The target, an ODAD1 central coiled coil region domain-containing protein: MKNELALATRHITESSATAQQESINRMQDQIDTFVKKIAAETKHSDTLGQQITIMKHKVLHQKKHMGGVNAAKENHHMVNKQIRILENRLDKSLVKFNEALAQNKILREEIDNLRRERMIFDNIYRKLEKDHNERKKQMANIIELSNLSYEQRDSAQV

The starting design, a 65-residue minibinder: DEEEAEERLREARRNLRRVRRDGSSSPDDQLDALEDVLDAADEYAVVTMKSKIRRWRRALREISS

The predicted pose of the binder on its target:
């Protein structure tokens, strides 16, 4: 009975610790994926910034060298078309960042869930440990009473 | 700024690796380190989004002027 409780307590503790480590490993993988997504989107954003800079120089160059009304109309149409393309890419980048932030919120909720599960397990473990220690005290008391009874009968050994 | 936030993210990731390799670290310590990485990554994403998108919107308005 005492040995069976100790084995059961050790098995529960080992199974819970393994499950917690597997959950932590999974979350680290998810966080690493999230970090990689942010790094990739940041790099894409830098590329987009370079494209905007190139367009800015092209527009300034065209403004300096255009003198005809038809050339001005074509430049205005081309600039507006390119502005719409860049605005769409900016909107797509914003959507990707917002999706990443939403994923980060989900991962935070998973951490909070693990903290709550760990608190529940700690409470169960403490109750089992308290019960085990109480049984140890009862055994020690029985042994002490047995020793006192033995000493009373065999005081000639003293 | 972006550089400061990136450095905080790197530091939080290094700390997570250290805590996970430390055999005396509790699961609570590991969860705290994971949350620190999430907080740093969240800040980095917000700073990057705010800074770069604001800069690009300004540049596009200047082109259309």
């Amino acid at each position: 009975m005492k040995n069976e409780l100790a084995l059961a307590t050790r098995h529960i503790t080992e199974s819970s610790a393994t499950a917690q480590q597997e959950s932590i490993n999974r979350m680290q993988d998810q966080i690493d994926t999230f970090v990689k997504k942010i790094a990739a989107e940041t790099k894409h954003s830098d590329t987009l910034g370079q494209q905007i800079t190139i367009m800015k120089h092209k527009v300034l160059h065209q403004k300096k060298h255009m003198g005809g009304v038809n050339a001005a109309k074509e430049n205005h149409h081309m600039v507006n078309k390119q502005i719409r393309i860049l605005e769409n890419r900016l909107d797509k980048s914003l959507v990707k960042f917002n999706e990443a932030l939403a994923q980060n919120k989900i991962l935070r909720e998973e951490i909070d869930n693990l903290r709550r599960e760990r608190m529940i397990f700690d409470n169960i473990y403490r109750k089992l440990e308290k019960d085990h220690n109480e049984r140890k005290k009862q055994m020690a008391n029985i042994i002490e009473l047995s020793n006192l009874s033995y000493e009373q009968r065999d005081s000639a050994q003293v | 700024d972006e550089e400061e936030a990136e450095e905080r993210l790197r530091e939080a990731r290094r700390n997570l690796r250290r805590v996970r390799r430390d055999g005396s670290s509790s699961p609570d310590d590991q969860l705290d380190a994971l949350e620190d990485v999430l907080d740093a990554a969240d800040e980095y994403a917000v700073v990057t989004m705010k800074s770069k998108i604001r800069r690009w919107r300004r540049a596009l308005r200047e082109i259309s002027s």

The site was a long helical surface, formed by target residues from about Gln20 to Lys63 and from Ile83 to Arg118. The binder laid its long second helix along it, with its first helix alongside one end. Every structure here was computed, and every verdict on binding came from prediction rather than measurement.

## Mutant 1: positions 13 and 16

After p.Arg13Ala + p.Leu16Ile, predicted affinity increased over the starting design. On the binder's first helix, Arg13 had formed a salt bridge with target Asp32 and rested on target Val35; alanine kept neither. Ile16 only grazed target Gln28, where leucine had packed. These losses did not explain the gain, but the pair became the current lead.

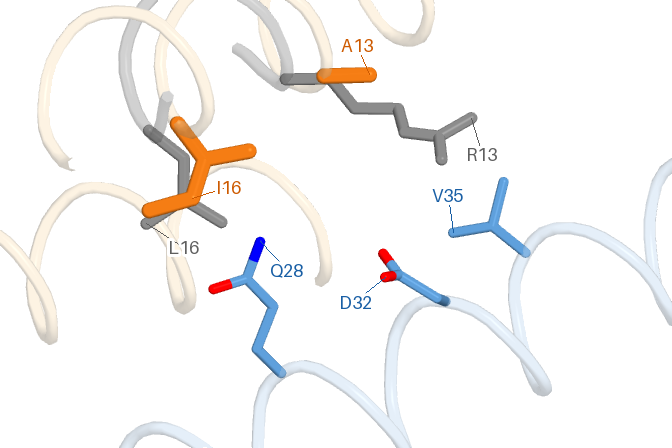
The p.Arg13Ala + p.Leu16Ile swaps near target Gln28, Asp32 and Val35, with old side chains gray, new ones orange and target residues blue. In every panel, a dashed line is a polar contact in that particular model; only those that persist from model to model count as bonds in the text.

## Mutant 2: positions 34 and 37

With p.Leu34Tyr + p.Val37Trp, the binder was predicted to bind far more loosely than the current lead. Both original side chains, on the second helix, had packed against target Ile31. The model could no longer place the binder reliably, perhaps because the rings crowded this patch.

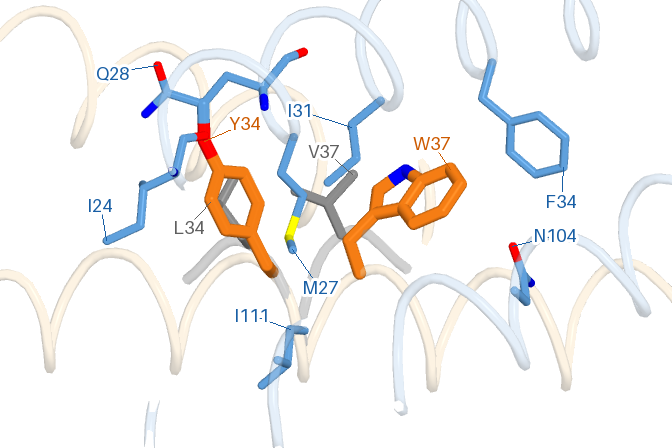
The p.Leu34Tyr + p.Val37Trp swaps near target Gln28, Ile31 and Phe34.

## Mutant 3: positions 34 and 63

The pair p.Leu34Tyr + p.Ile63Val seemed to hurt predicted binding. Tyr34 found room this time and hydrogen-bonded to target Gln28, casting suspicion on tryptophan in the previous mutant. Near the binder's C-terminus, the shorter Val63 lost target Met55 and Ile83. Either swap could have caused the decline.

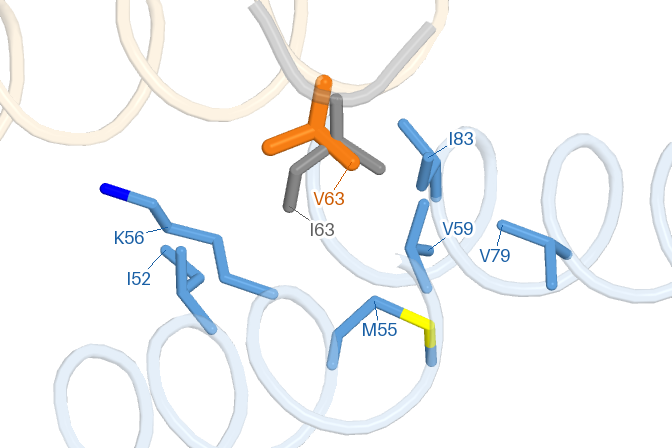
The p.Ile63Val swap near target Met55, Lys56, Val59 and Ile83.

## Mutant 4: positions 38 and 60

Given p.Leu38Met + p.Leu60Glu, modelled binding dropped sharply. No dependable complex emerged. Binder Leu38 had sat between the target's helices, and Leu60 against target Ile52, Ile83, Leu86 and Glu87. Glutamate plausibly suited that greasy, partly acidic patch poorly, although this pair could not settle the cause.

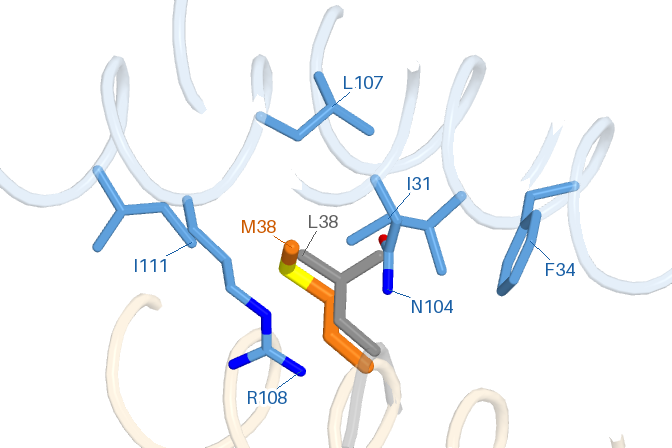
The p.Leu38Met swap among target Ile31, Phe34, Leu107 and Arg108.

## Mutant 5: position 35

According to the prediction, p.Glu35Lys made the binder much worse at holding the target. Binder Glu35 had paired with target Arg115, despite lying near target Asp112. Lysine left the binder's placement uncertain, suggesting that complementing the arginine mattered more than relieving the acid-to-acid repulsion.

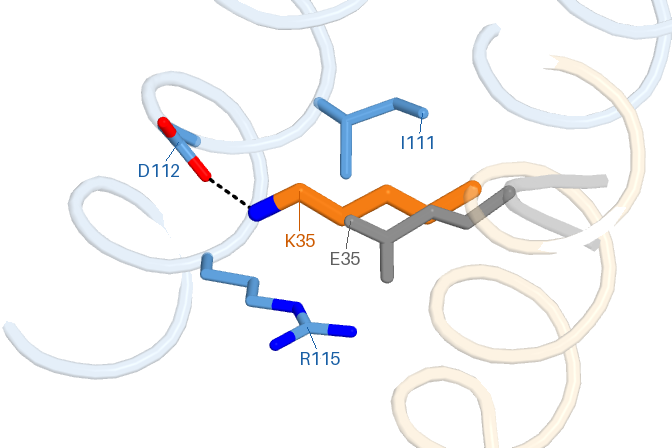
The p.Glu35Lys swap near target Asp112 and Arg115.

## Mutant 6: position 45

Mutant p.Ala45Gln showed a gain in computed affinity. Midway along the second helix, alanine had touched target Phe97, whereas glutamine reached target Ile38 and Leu101. Its longer side chain probably filled space between the target's helices. The swap joined the current lead.

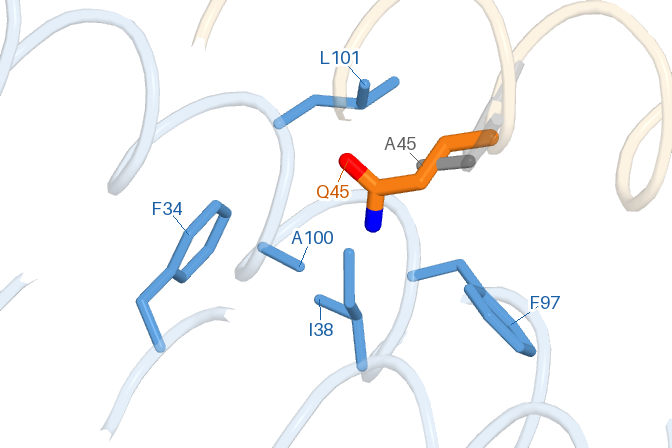
The p.Ala45Gln swap near target Ile38, Phe97 and Leu101.

## Mutant 7: positions 42 and 52

Predicted affinity increased following p.Asp42Glu + p.Lys52Arg. Binder Asp42 had only brushed the target, but the longer glutamate formed a salt bridge with target Arg108. Arg52 kept lysine's bridge to target Asp46 and added hydrogen bonds to target Ser45 and the Thr42 backbone. Both swaps preserved charge while extending reach, and they were carried forward together, their separate contributions unknown.

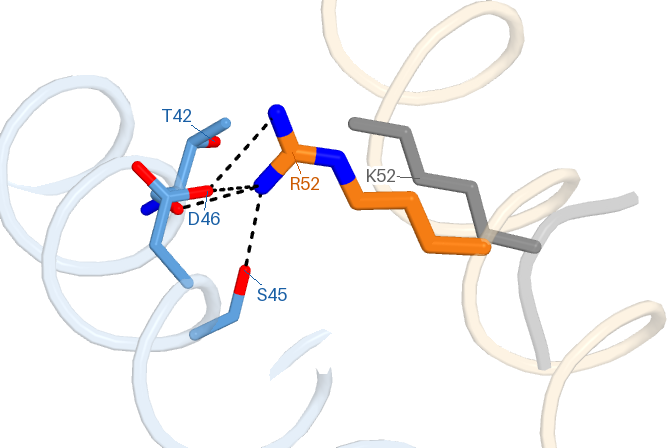
The p.Lys52Arg swap beside target Thr42, Ser45 and Asp46.

## Mutant 8: position 45

After the reversion p.Gln45Ala, the binder was expected to bind more loosely. Alanine retained target Ile38 and Phe97 but could not reach Ala100 or Leu101. This supported the value of the longer side chain, and glutamine stayed.

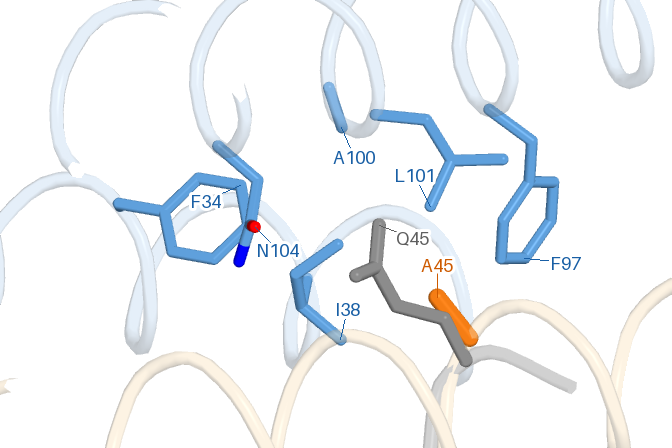
The p.Gln45Ala swap near target Ile38, Phe97, Ala100 and Leu101.

## Mutant 9: position 34

The swap p.Leu34Met seemed not to matter for predicted binding. Methionine covered target Met27, Gln28 and Ile31 just as leucine had, consistent with their similar size and hydrophobicity. The current lead kept leucine.

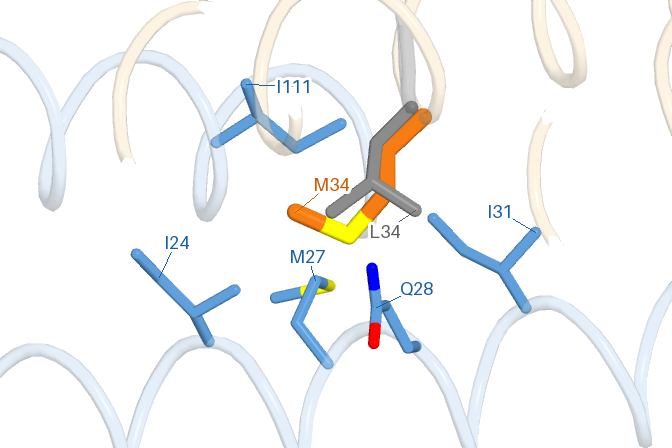
The p.Leu34Met swap against target Met27, Gln28 and Ile31.

## Mutant 10: positions 27 and 56

With p.Pro27Gln + p.Trp56Asp, modelled binding stayed about level. At the start of the second helix, Gln27 added hydrogen bonds to target Gln21, Arg118 and the Ala17 backbone. Asp56 kept target Ile52 and Leu90 but lost tryptophan's contacts with Ser45, Leu48 and Gly49. A gain might have masked a loss, or neither mattered much.

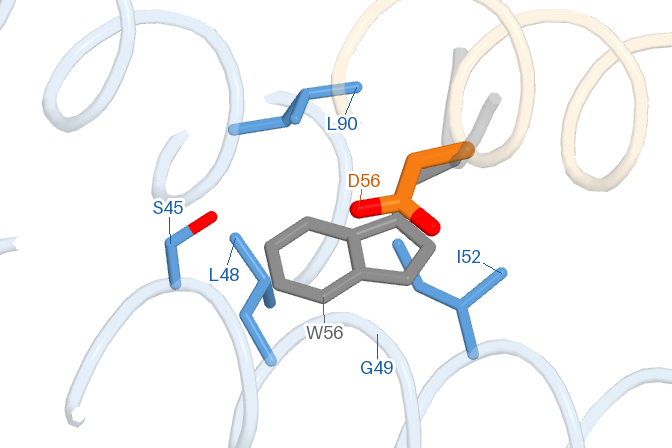
The p.Trp56Asp swap near target Leu48, Ile52 and Leu90.

## Mutant 11: positions 20 and 38

In the prediction, p.Arg20Lys + p.Leu38Met left the binder's hold on the target essentially unchanged. Lys20 kept the hydrogen bond to target Gln28 and added one to Asn25. Met38 reproduced leucine's contacts, which pointed to binder Glu60 as the likelier problem in mutant 4.

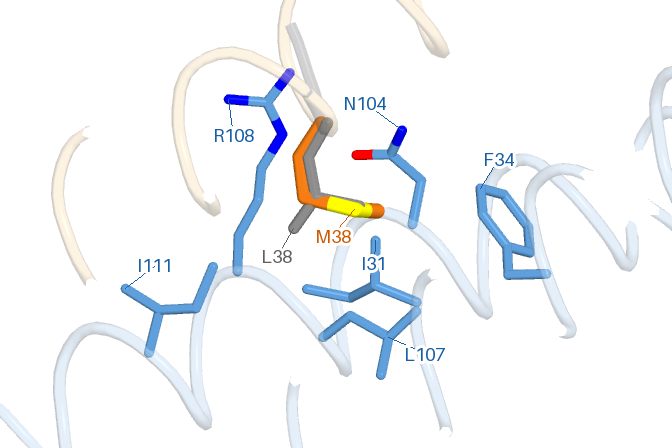
The p.Leu38Met swap among target Ile31, Phe34, Asn104 and Leu107.

## Mutant 12: positions 27 and 28

Mutant p.Pro27Gln + p.Asp28Glu showed no clear change in computed affinity. Binder Gln27 again made its hydrogen bonds, while Glu28 preserved aspartate's salt bridge with target Arg118. Either acid apparently reached that arginine.

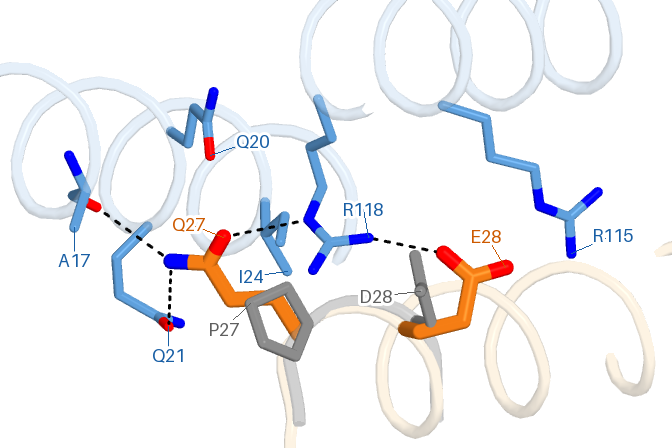
The p.Pro27Gln + p.Asp28Glu swaps near target Ala17, Gln21 and Arg118.

## Mutant 13: position 64

Predicted affinity was maintained following p.Ser64Ala. The binder's penultimate residue had rested on target Ile83, and alanine made only a glancing contact. This edge of the interface seemed to contribute little.

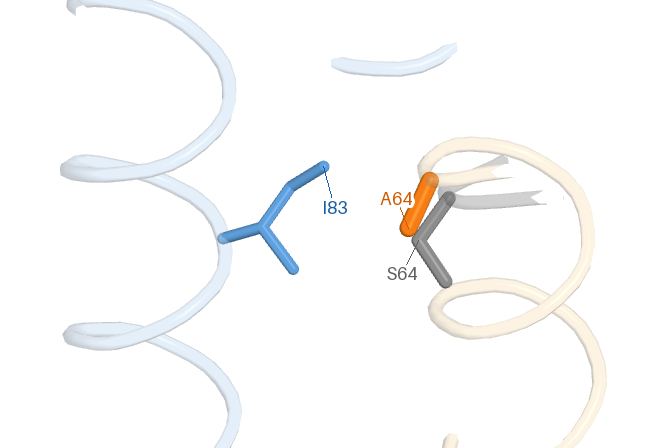
The p.Ser64Ala swap beside target Ile83.

## Mutant 14: positions 34 and 38

After p.Leu34Ile + p.Leu38Tyr, the binder was predicted to bind more loosely. Ile34 traded target Ile31 for Ile111, and Tyr38 lost the packing and backbone hydrogen bond with target Asn104. Contacts shifted elsewhere too, suggesting that the branched side chain, the ring or both had disturbed the fit.

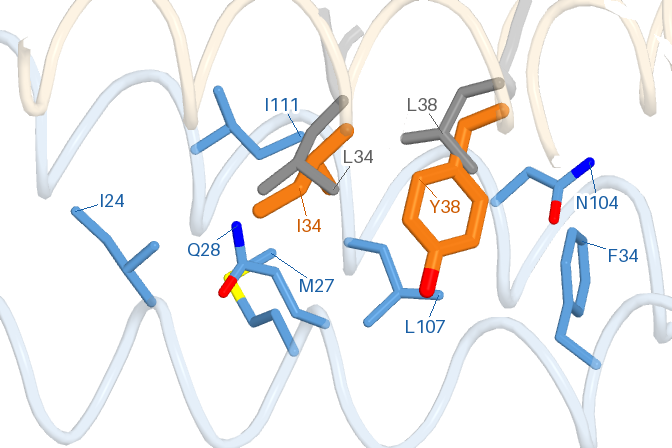
The p.Leu34Ile + p.Leu38Tyr swaps near target Met27, Phe34, Asn104 and Ile111.

## Mutant 15: position 27

Alone, p.Pro27Gln seemed to make little difference to predicted binding. Proline had simply leaned on target Arg118; glutamine's extra hydrogen bonds perhaps just replaced bonds to water. This implied that it had not concealed a large penalty from binder Asp56 in mutant 10.

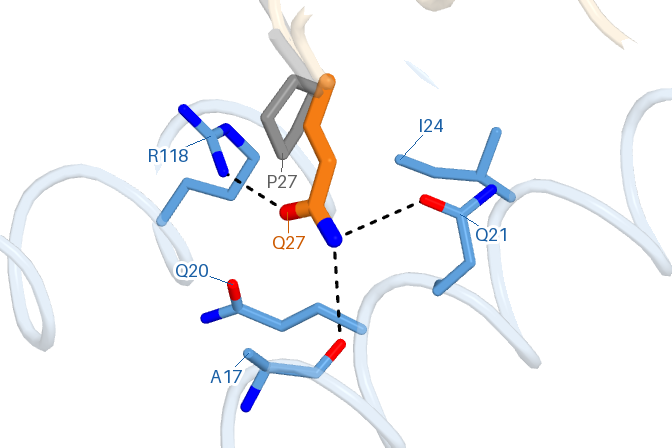
The p.Pro27Gln swap near target Ala17, Gln21 and Arg118.

## Mutant 16: position 48

Given p.Thr48Ile, modelled binding stayed level. Threonine had scarcely met target Thr42, whereas isoleucine packed on target Phe97. Neighbouring binder Met49 lost target Thr42 and Ser45, possibly offsetting the new hydrophobic contact.

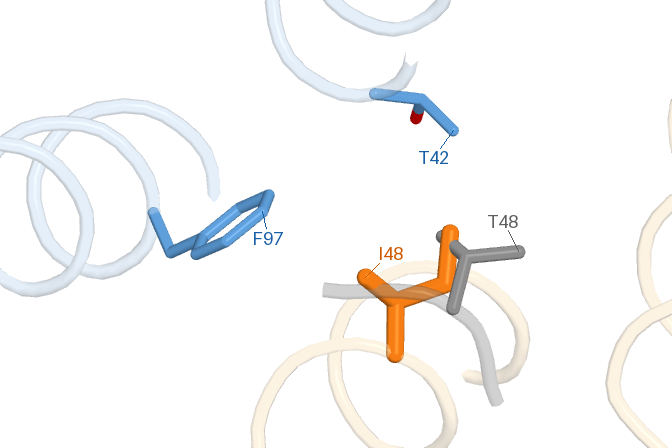
The p.Thr48Ile swap near target Thr42 and Phe97.

## Mutant 17: position 38

The prediction was that p.Leu38Gln made the binder far worse at holding the target. Leucine had nestled among target Ile31, Phe34, Asn104, Leu107 and Arg108; with glutamine, no trustworthy arrangement was found. Since similarly sized methionine had been tolerated, burying a polar amide was the probable cost.

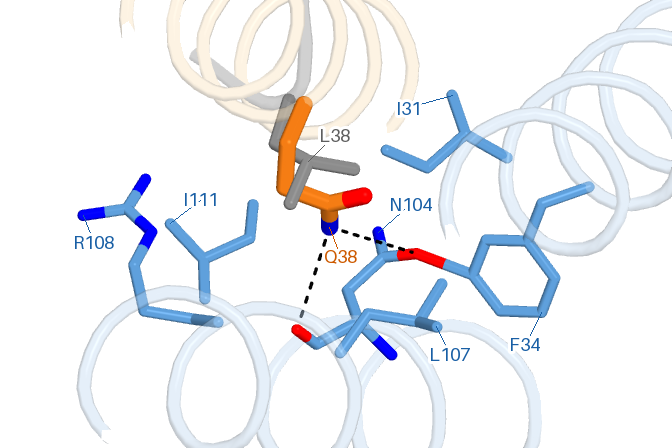
The p.Leu38Gln swap among target Ile31, Phe34 and Leu107.

## Mutant 18: position 32

Mutant p.Asp32Lys showed about the same computed affinity. Binder Asp32's salt bridge with target Arg115 disappeared, and lysine hardly touched that residue. Unlike the reversal at position 35, this one was tolerated, perhaps because binder Glu35 remained to pair with the arginine.

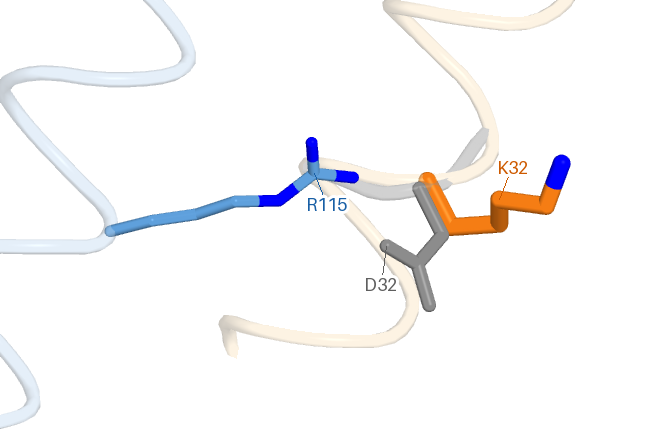
The p.Asp32Lys swap beside target Arg115.

## Mutant 19: position 20

Predicted affinity was maintained with p.Arg20Thr. Threonine gave up arginine's packing against target Gln28 but kept a hydrogen bond to it. This first-helix position apparently needed neither length nor positive charge.

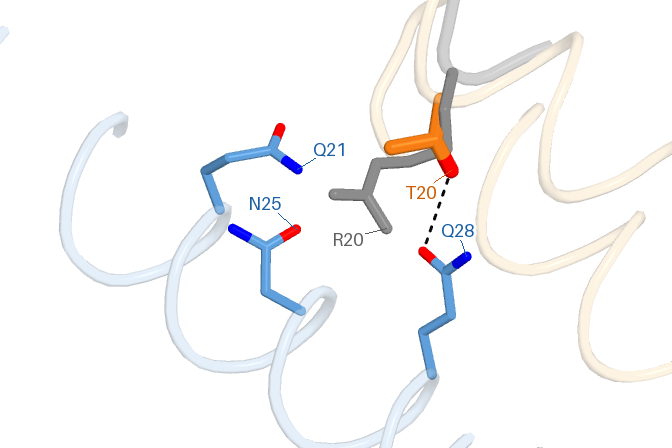
The p.Arg20Thr swap near target Asn25 and Gln28.

## What the target wanted

The best design was mutant 7, carrying p.Arg13Ala + p.Leu16Ile + p.Asp42Glu + p.Ala45Gln + p.Lys52Arg, and its predicted binding was far better than the starting design's.

Its sequence: DEEEAEERLREAARNIRRVRRDGSSSPDDQLDALEDVLDAAEEYQVVTMKSRIRRWRRALREISS

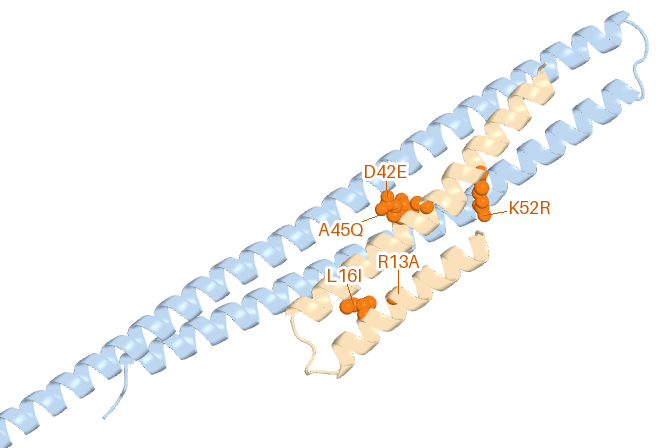
The whole final complex, with the target pale blue, the binder pale orange and side chains that differ from the start as orange spheres.

The predictions favored an interface carried by the binder's second helix. Positions 34 and 38 suited leucine or methionine, against the hydrophobic patch around target Ile31. Position 45 did better with glutamine than alanine, reaching toward target Ala100 and Leu101. Position 35 favored glutamate over lysine opposite target Arg115, and Glu42 and Arg52 were favored as a pair, facing target Arg108 and Asp46. Binder positions 20, 27, 28, 32, 48, 56 and 64 tolerated the swaps tried.

The clearest things to avoid, by these predictions, were a polar amide at binder position 38 and a positive charge at 35. Evidence from paired swaps also argued for keeping Val37, Leu60 and Ile63, and against aromatic rings at 34, 37 or 38 and an acid at 60.